The target was an HTH marR-type domain-containing protein from Roseobacteraceae, and the sequence used may be just one domain of it.

Target sequence: MPVPTRVTDDGVRVIDINVYAPYFLASINSSLSRGASALYQSEFGVGVTEWRVLSWIATEPGCGAARICDGIAIDKGAVSRAITRLETMGLLSATPAANDPRRKYLTLTEAGFDLHARMMEVALEREIELLDGVDPKDYEAFLRVMRKLRANVKHL

Starting design, a 65-residue minibinder: SPPGAGRLKMLLYRLNNPEATPEERALLARVIHRFQKKYEKKLGKESPSAQMHKKAYEDYLASVQ

Structure prediction before any mutation:
């Protein structure tokens, strides 16, 4: 297809939402996020923001809140509230930096790692359901494209 | 095709990846087992969907004995 547009019955050229990549990314992400939030709240008592923060700390123990905000691209207030919630639940620990008490290093507690492990199985279930009918070679090509888009979007 | 055949194909592709660690294989096997139980409840234990996931899970269990 030469351009991601179509012509309406009234003869107007419009964006074709069936081939316009930014619309795919936005609508799929919105749907995934809503479903994940409902499911994680129902099964684990935490939302999708808490999951993303929990999983980031699991992959990068000792990181600070600023690192998480940059990495997840989520509003600073939402990350701060998620950290506080997870700490109150006994799932993470915040250790002040030696020379800057406002900077904290975040690690998961044993309970935090246990919750992450339980949630990860459900998250992988959801990911596999998303990929239903996707050929593995197409999936690998999709990941190649996604990595390129992720690199390109930094310059927009 | 029976429900879940496409997702089982992806699960088995990952499970049979030579670079998969034993821990990664165990995780994938648990996901296969969760789907087996879901299809058993939804469609019955003898349904093609439940049976194909059951076979995949049992093959995994045999491989780690």
């Amino acid at each position: 297809m030469p351009v991601p547009t179509r012509v309406t019955d009234d003869g107007v050229r419009v964006i074709d939402i069936n081939v316009y990549a930014p619309y795919f990314l936005a609508s799929i992400n919105s749907s995934l996020s809503r479903g994940a939030s409902a499911l994680y709240q129902s099964e684990f008592g935490v939302g999708v923001t808490e999951w993303r923060v929990l999983s980031w700390i699991a992959t990068e123990p000792g990181c600070g809140a600023a690192r998480i905000c940059d990495g997840i691209a989520i509003d600073k207030g939402a990350v701060s509230r998620a950290i506080t919630r997870l700490e109150t639940m006994g799932l993470l620990s915040a250790t002040p930096a030696a020379n800057d008490p406002r900077r904290k290093y975040l690690t998961l507690t044993e309970a935090g790692f246990d919750l992450h492990a339980r949630m990860m199985e459900v998250a992988l279930e959801r990911e596999i359901e998303l990929l239903d009918g996707v050929d593995p070679k197409d999936y690998e090509a999709f990941l190649r494209v996604m990595r390129k888009l992720r690199a390109n979007v930094k310059h927009l | 095709s029976p429900p879940g055949a496409g997702r089982l194909k992806m699960l088995l592709y990952r499970l049979n990846n030579p670079e998969a660690t034993p821990e990664e294989r165990a995780l994938l096997a648990r996901v296969i087992h969760r789907f087996q139980k879901k299809y058993e409840k939804k469609l019955g234990k003898e349904s093609p969907s439940a049976q194909m996931h059951k076979k995949a899970y049992e093959d995994y269990l045999a491989s780690v004995q």

The site ran mainly from Met120 to Glu140 of the target, across two helical stretches and the loop between them. It mixed acidic residues such as Glu121, Glu125 and Asp132 with hydrophobic ones such as Leu124 and Ile128, and the binder faced it with its first two helices. All structures and changes in binding described here were predicted, not measured.

The first candidate changed the binder's arginine 7 to alanine, a predicted upgrade to binding. In the first helix, Arg7 had packed against the target's Ile128, Glu129 and Asp132, forming a salt bridge with the last. Alanine still touched Ile128 and Asp132, and the backbones of binder residues 6 and 7 now hydrogen-bonded to Asp132. A small side chain probably let the backbone approach the carboxylate. This became the running best.

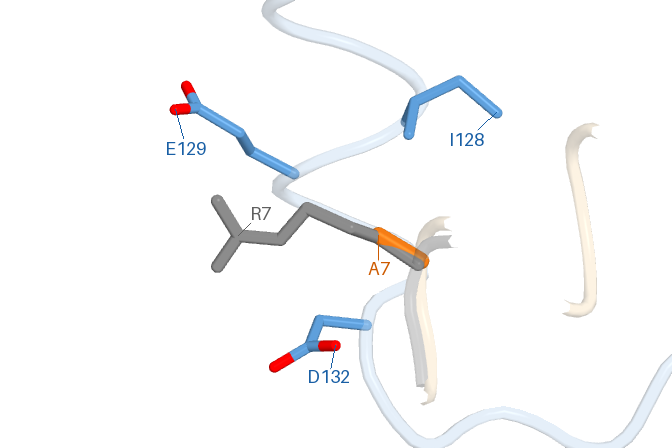
Arginine 7 to alanine beside the target's Ile128, Glu129 and Asp132, with the old side chain gray, the new one orange and target residues blue. Each close-up shows one of several predicted models, with close polar atoms joined by dashes; only those that persist from model to model count as bonds in the text.

With glycine 6 to asparagine, the modelled interaction was preserved. Asparagine traded glycine's backbone hydrogen bond to the target's Asp132 for contact with Gly133, while the binder's Ala7 lost its packing. The changes may have roughly cancelled, and glycine stayed.

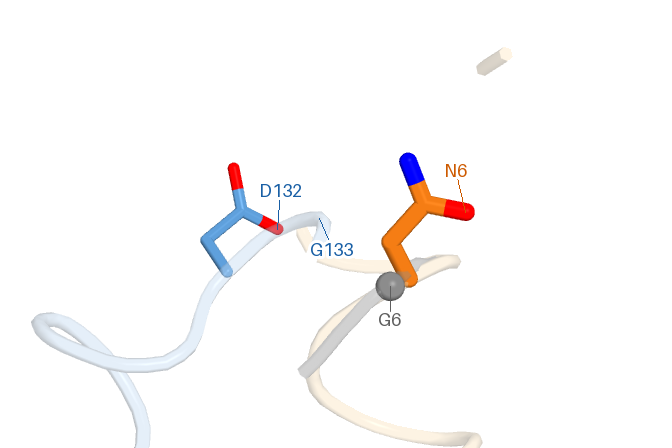
Glycine 6 to asparagine near the target's Asp132 and Gly133.

Set against the running best, leucine 11 to phenylalanine was predicted to bind less well. Both side chains rested on the target's Ile128 from the first helix, so the contacts did not explain the drop. The rigid ring may have fitted less comfortably.

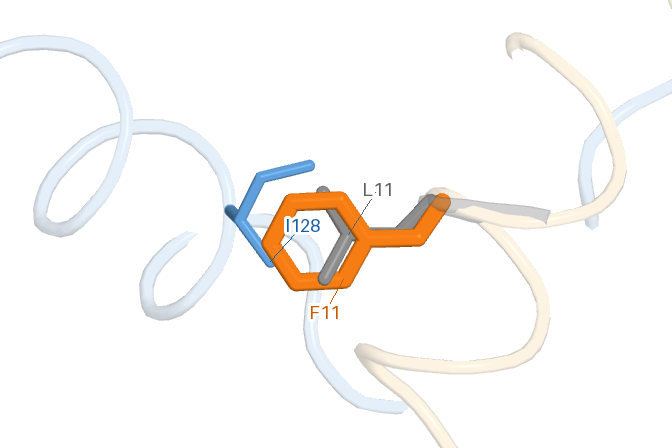
Leucine 11 to phenylalanine beside the target's Ile128.

For histidine 53 to phenylalanine, predicted binding was higher. Neither side chain, in the third helix, made steady contact with the target. Elsewhere, the binder's Val31 gained packing on the target's Glu125, and Ala7 lost it on Ile128. The benefit was presumably indirect, perhaps through the binder's own fold, and the substitution was carried forward.

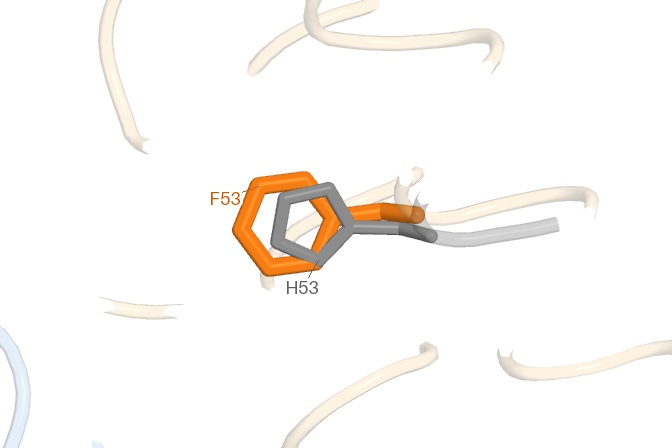
Histidine 53 to phenylalanine, with no target residue close enough to draw.

When serine 1 to glutamine was introduced, computed binding stayed about the same. Neither residue at this end of the chain engaged the target steadily, and serine was retained.

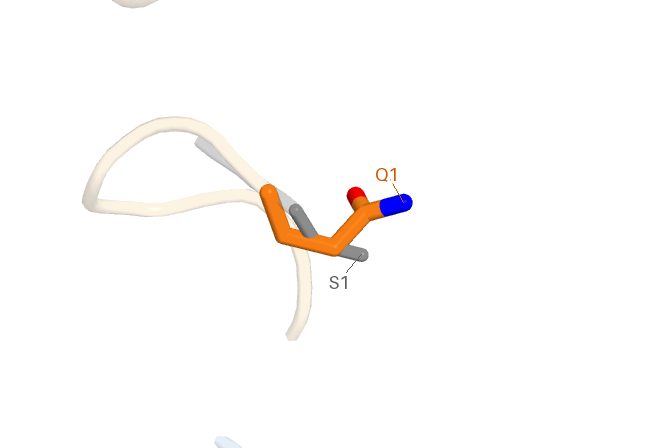
Serine 1 to glutamine, with no target residue nearby to show.

With arginine 34 to threonine, the binder's predicted hold was weaker. From the second helix, Arg34 had lain against the target's Glu121 and formed a salt bridge with Glu125. Short, uncharged threonine still touched Glu125 but could not supply the charge pairing.

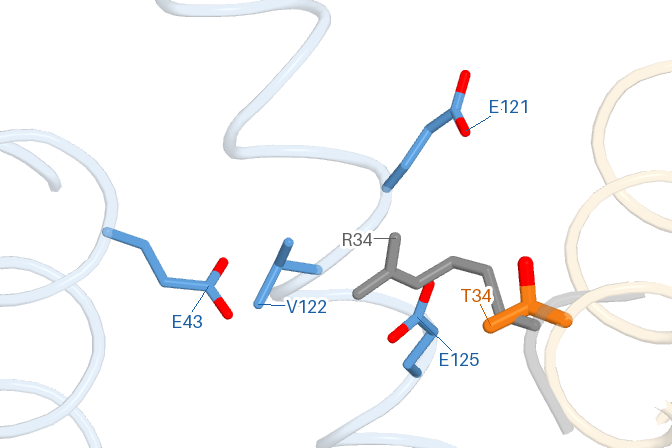
Arginine 34 to threonine with the target's Glu43, Glu121, Val122 and Glu125.

Arginine 34 to lysine was a predicted downgrade. Despite its positive charge, lysine only grazed the target's Glu121, Val122 and Glu125, and the binder's Val31 and Lys38 lost their contacts with Glu125. Together with threonine, this suggested that the position needed arginine's reach and broad guanidinium group, beyond charge alone.

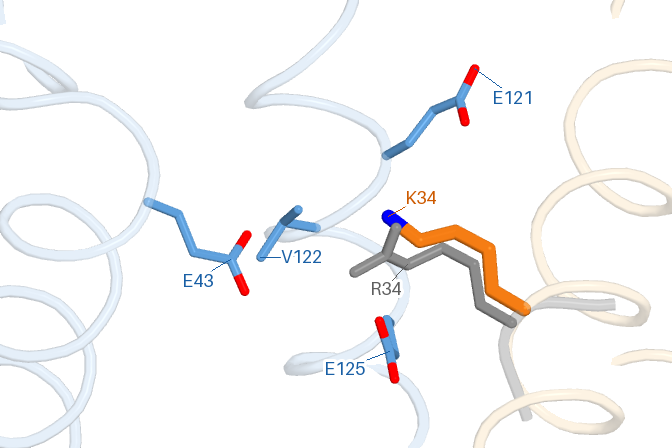
Arginine 34 to lysine among the target's Glu43, Glu121, Val122 and Glu125.

In the phenylalanine 35 to tyrosine candidate, the modelled interaction was greatly weakened. Tyrosine kept this second-helix position's packing on the target's Glu125, Ile128 and Glu129, and added hydrogen bonds to Glu129 and the Glu125 backbone. However, the binder's Gly6 lost its bond to Asp132, and Tyr13 its packing on Glu140. Accommodating the hydroxyl may have shifted the binder, so new hydrogen bonds were no guarantee of a gain.

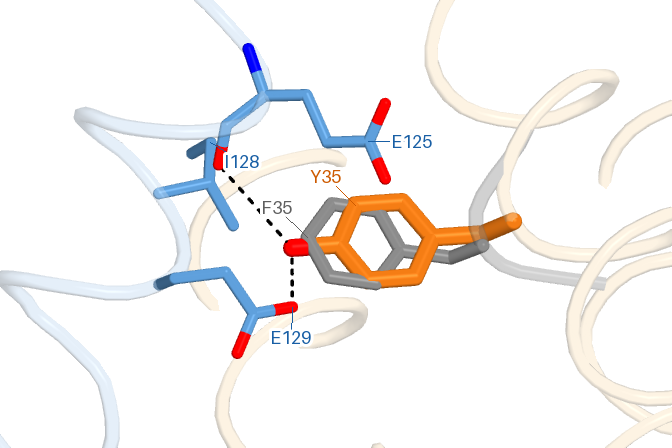
Phenylalanine 35 to tyrosine against the target's Glu125, Ile128 and Glu129.

A candidate combining proline 3 to lysine, histidine 33 to arginine and serine 63 to arginine was indistinguishable from the running best in predicted binding. None of these positions held steady contact with the target before or after. Positive charge away from the interface seemed to offer little, even against an acidic site, and none was kept.

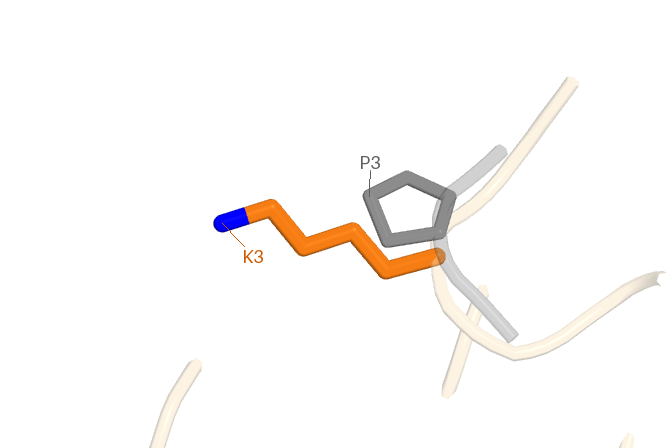
Proline 3 to lysine, with no target residue within drawing range.

For phenylalanine 35 to asparagine, computed binding was far lower. The small polar side chain only brushed the target's Glu125 and Ile128, where the ring had packed, and the binder's Lys38 lost its salt bridge to Glu125. The position appeared to need a nonpolar side chain.

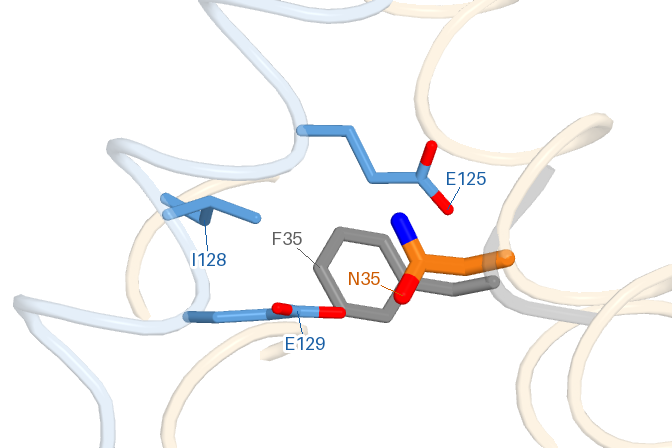
Phenylalanine 35 to asparagine near the target's Glu125, Ile128 and Glu129.

When leucine 27 to methionine, phenylalanine 35 to lysine and lysine 38 to arginine were introduced together, predicted binding weakened sharply. Methionine kept leucine's contacts with the target's Met120 and Leu124. Lys35 formed a salt bridge with Glu129 but left Ile128, while Arg38 paired with Glu125 and no longer Glu129. A polar residue at 35 was a plausible cause, though not an isolated one.

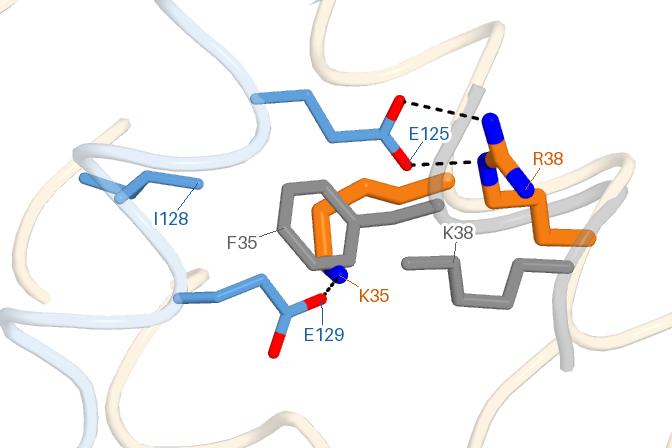
Phenylalanine 35 to lysine and lysine 38 to arginine with the target's Glu125, Ile128 and Glu129.

With glycine 4 to tyrosine, glycine 6 to glutamine and phenylalanine 35 to tyrosine, the predicted hold was much weaker. The model could not place this binder with confidence, so its contacts could not be read. Tyr35 had already fared badly alone, but replacing the glycines near the target's Asp132 might also have contributed.

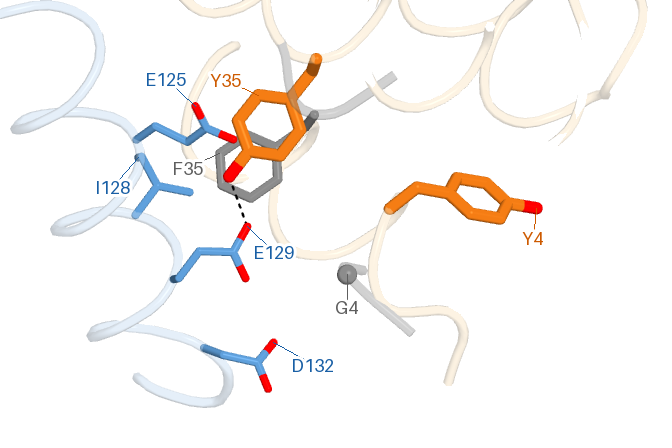
Phenylalanine 35 to tyrosine and glycine 4 to tyrosine with the target's Glu125, Ile128, Glu129 and Asp132.

Phenylalanine 35 to isoleucine was neutral for predicted binding. Of the ring's partners on the target, isoleucine kept only Glu125, while the binder's Ala7 regained Ile128. Nonpolar character thus seemed to matter more here than aromaticity. The running best kept phenylalanine.

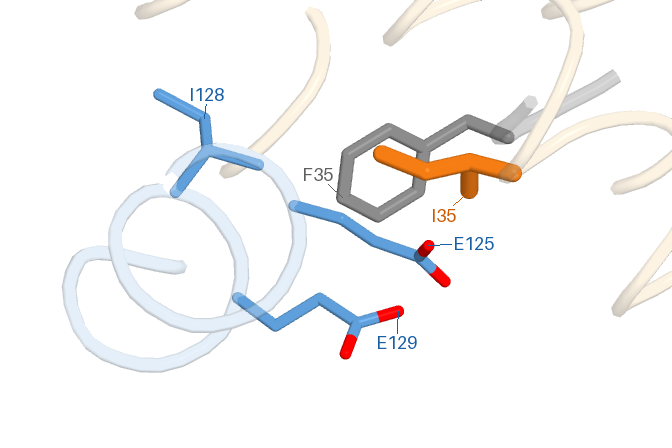
Phenylalanine 35 to isoleucine beside the target's Glu125, Ile128 and Glu129.

In the alanine 7 to isoleucine candidate, the modelled interaction was weakened. Isoleucine kept the backbone bond to the target's Asp132 and added packing on Ile128 and Glu129, but the binder's Gly6 lost its own bond to Asp132, and Val31 left Glu125. As with arginine, bulk here probably kept the neighbouring backbone away.

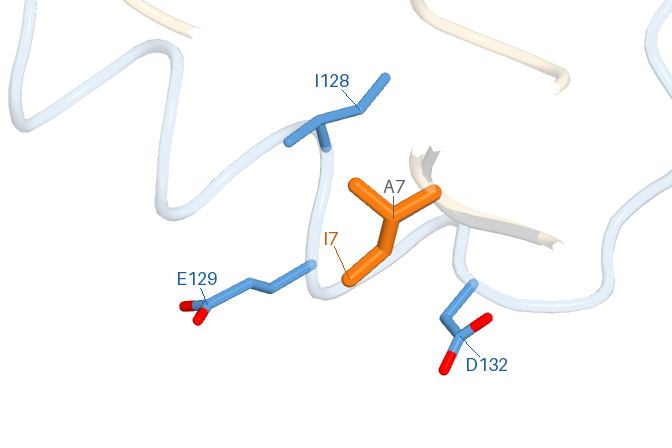
Alanine 7 to isoleucine against the target's Ile128, Glu129 and Asp132.

Compared with the running best, glycine 6 to tyrosine showed inferior predicted binding. The ring lay across the target's Asp132, Gly133 and Val134, but neither binder residue 6 nor 7 kept its backbone bond to Asp132. Asparagine had cost only the bond at 6, so the larger group may have disturbed this spot more.

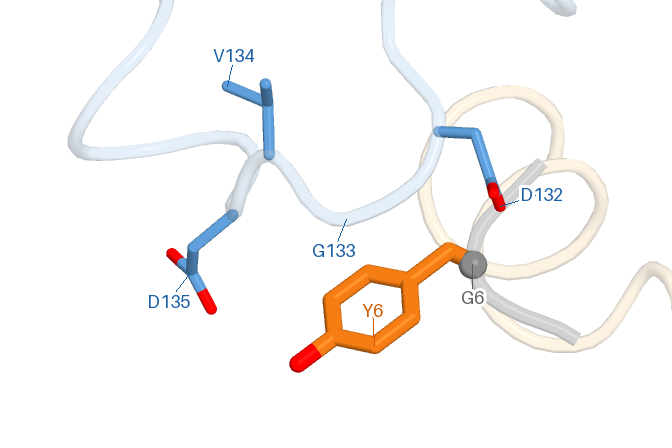
Glycine 6 to tyrosine along the target's loop from Asp132 to Asp135.

For phenylalanine 35 to leucine, leucine 43 to glutamate and serine 47 to asparagine together, predicted binding was higher. Leu35 packed on the target's Glu125 and Glu129, giving up Ile128, which the binder's Ala7 now touched. Binder positions 43 and 47 had no steady target contact before or after. Leucine fitted the apparent nonpolar preference at 35, but no single substitution could be credited. All three entered the running best.

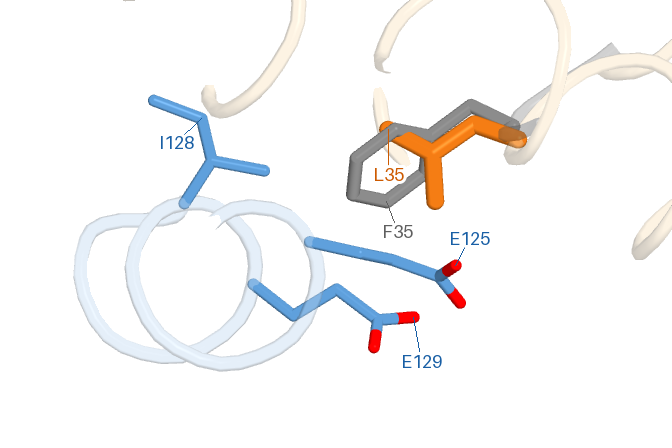
Phenylalanine 35 to leucine with the target's Glu125, Ile128 and Glu129.

When arginine 30 to lysine was introduced, computed binding stayed about the same. Both second-helix residues packed on the target's Glu121 and formed a salt bridge with it. Unlike position 34, this one seemed to accept either cation, and arginine remained.

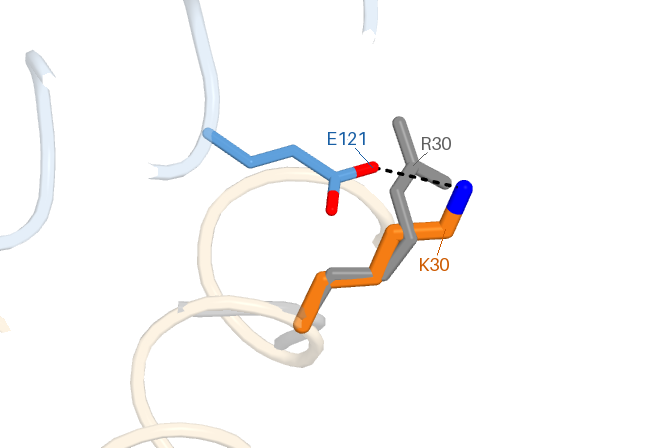
Arginine 30 to lysine beside the target's Glu121.

With leucine 11 to glutamine, valine 31 to isoleucine and leucine 35 to isoleucine, the predicted hold was weaker. Gln11 still touched the target's Ile128, Ile31 added Glu121 to valine's contacts with Leu124 and Glu125, and Ile35 lost Glu129. A polar amide against Ile128 may have been costly, but the effects could not be separated.

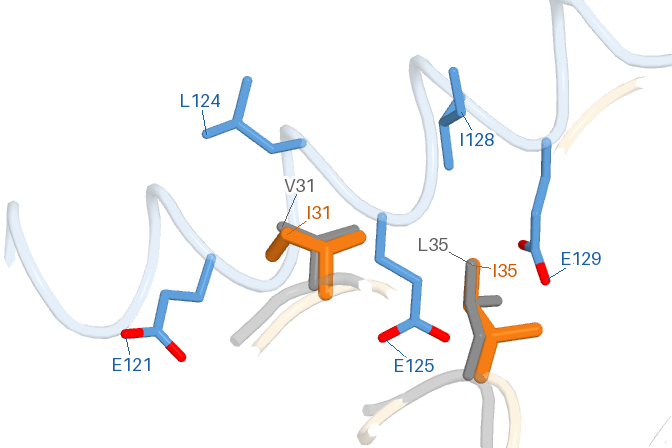
Valine 31 to isoleucine and leucine 35 to isoleucine with the target's Glu121, Leu124, Glu125, Ile128 and Glu129.

The best design overall carried arginine 7 to alanine, phenylalanine 35 to leucine, leucine 43 to glutamate, serine 47 to asparagine and histidine 53 to phenylalanine. It was predicted to bind far better than the start, with a confidently modelled interface.

Final sequence: SPPGAGALKMLLYRLNNPEATPEERALLARVIHRLQKKYEKKEGKENPSAQMFKKAYEDYLASVQ

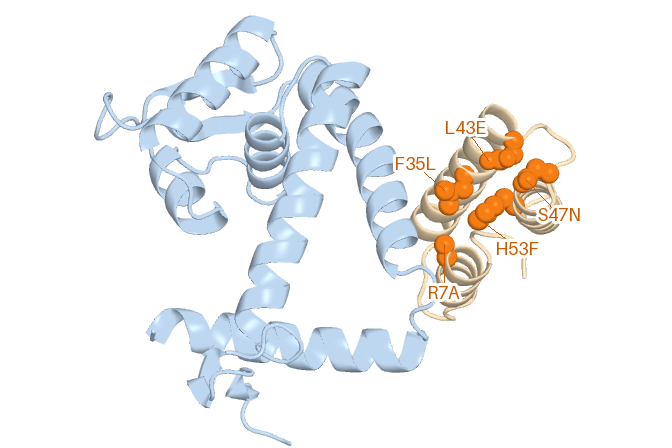
The final complex, with the target pale blue, the binder pale orange and side chains that differ from the start as orange spheres.

Against this target, the predictions favored small residues at binder positions 6 and 7, where Gly6 and Ala7 offered their backbones to the target's Asp132. They favored leucine at 11 against Ile128, and a nonpolar side chain at 35 against Glu125 and Glu129: leucine in the best design, with phenylalanine and isoleucine also workable. The binder's Met10, Leu27 and Val31 covered the target's other hydrophobic surface, including Met120, Leu124, Leu131 and Tyr139, though none was varied alone.

Among the charged positions, the predictions favored arginine specifically at 34, paired with the target's Glu125, and either arginine or lysine at 30, paired with Glu121. The binder's Lys38 bridged to Glu125 and Glu129, its Arg14 to Glu127, and its Tyr13 hydrogen-bonded to Glu140. The choices to avoid, on these predictions, were bulky side chains at 6 or 7, phenylalanine at 11, threonine or lysine at 34, and above all polar groups at 35, even when they made new hydrogen bonds.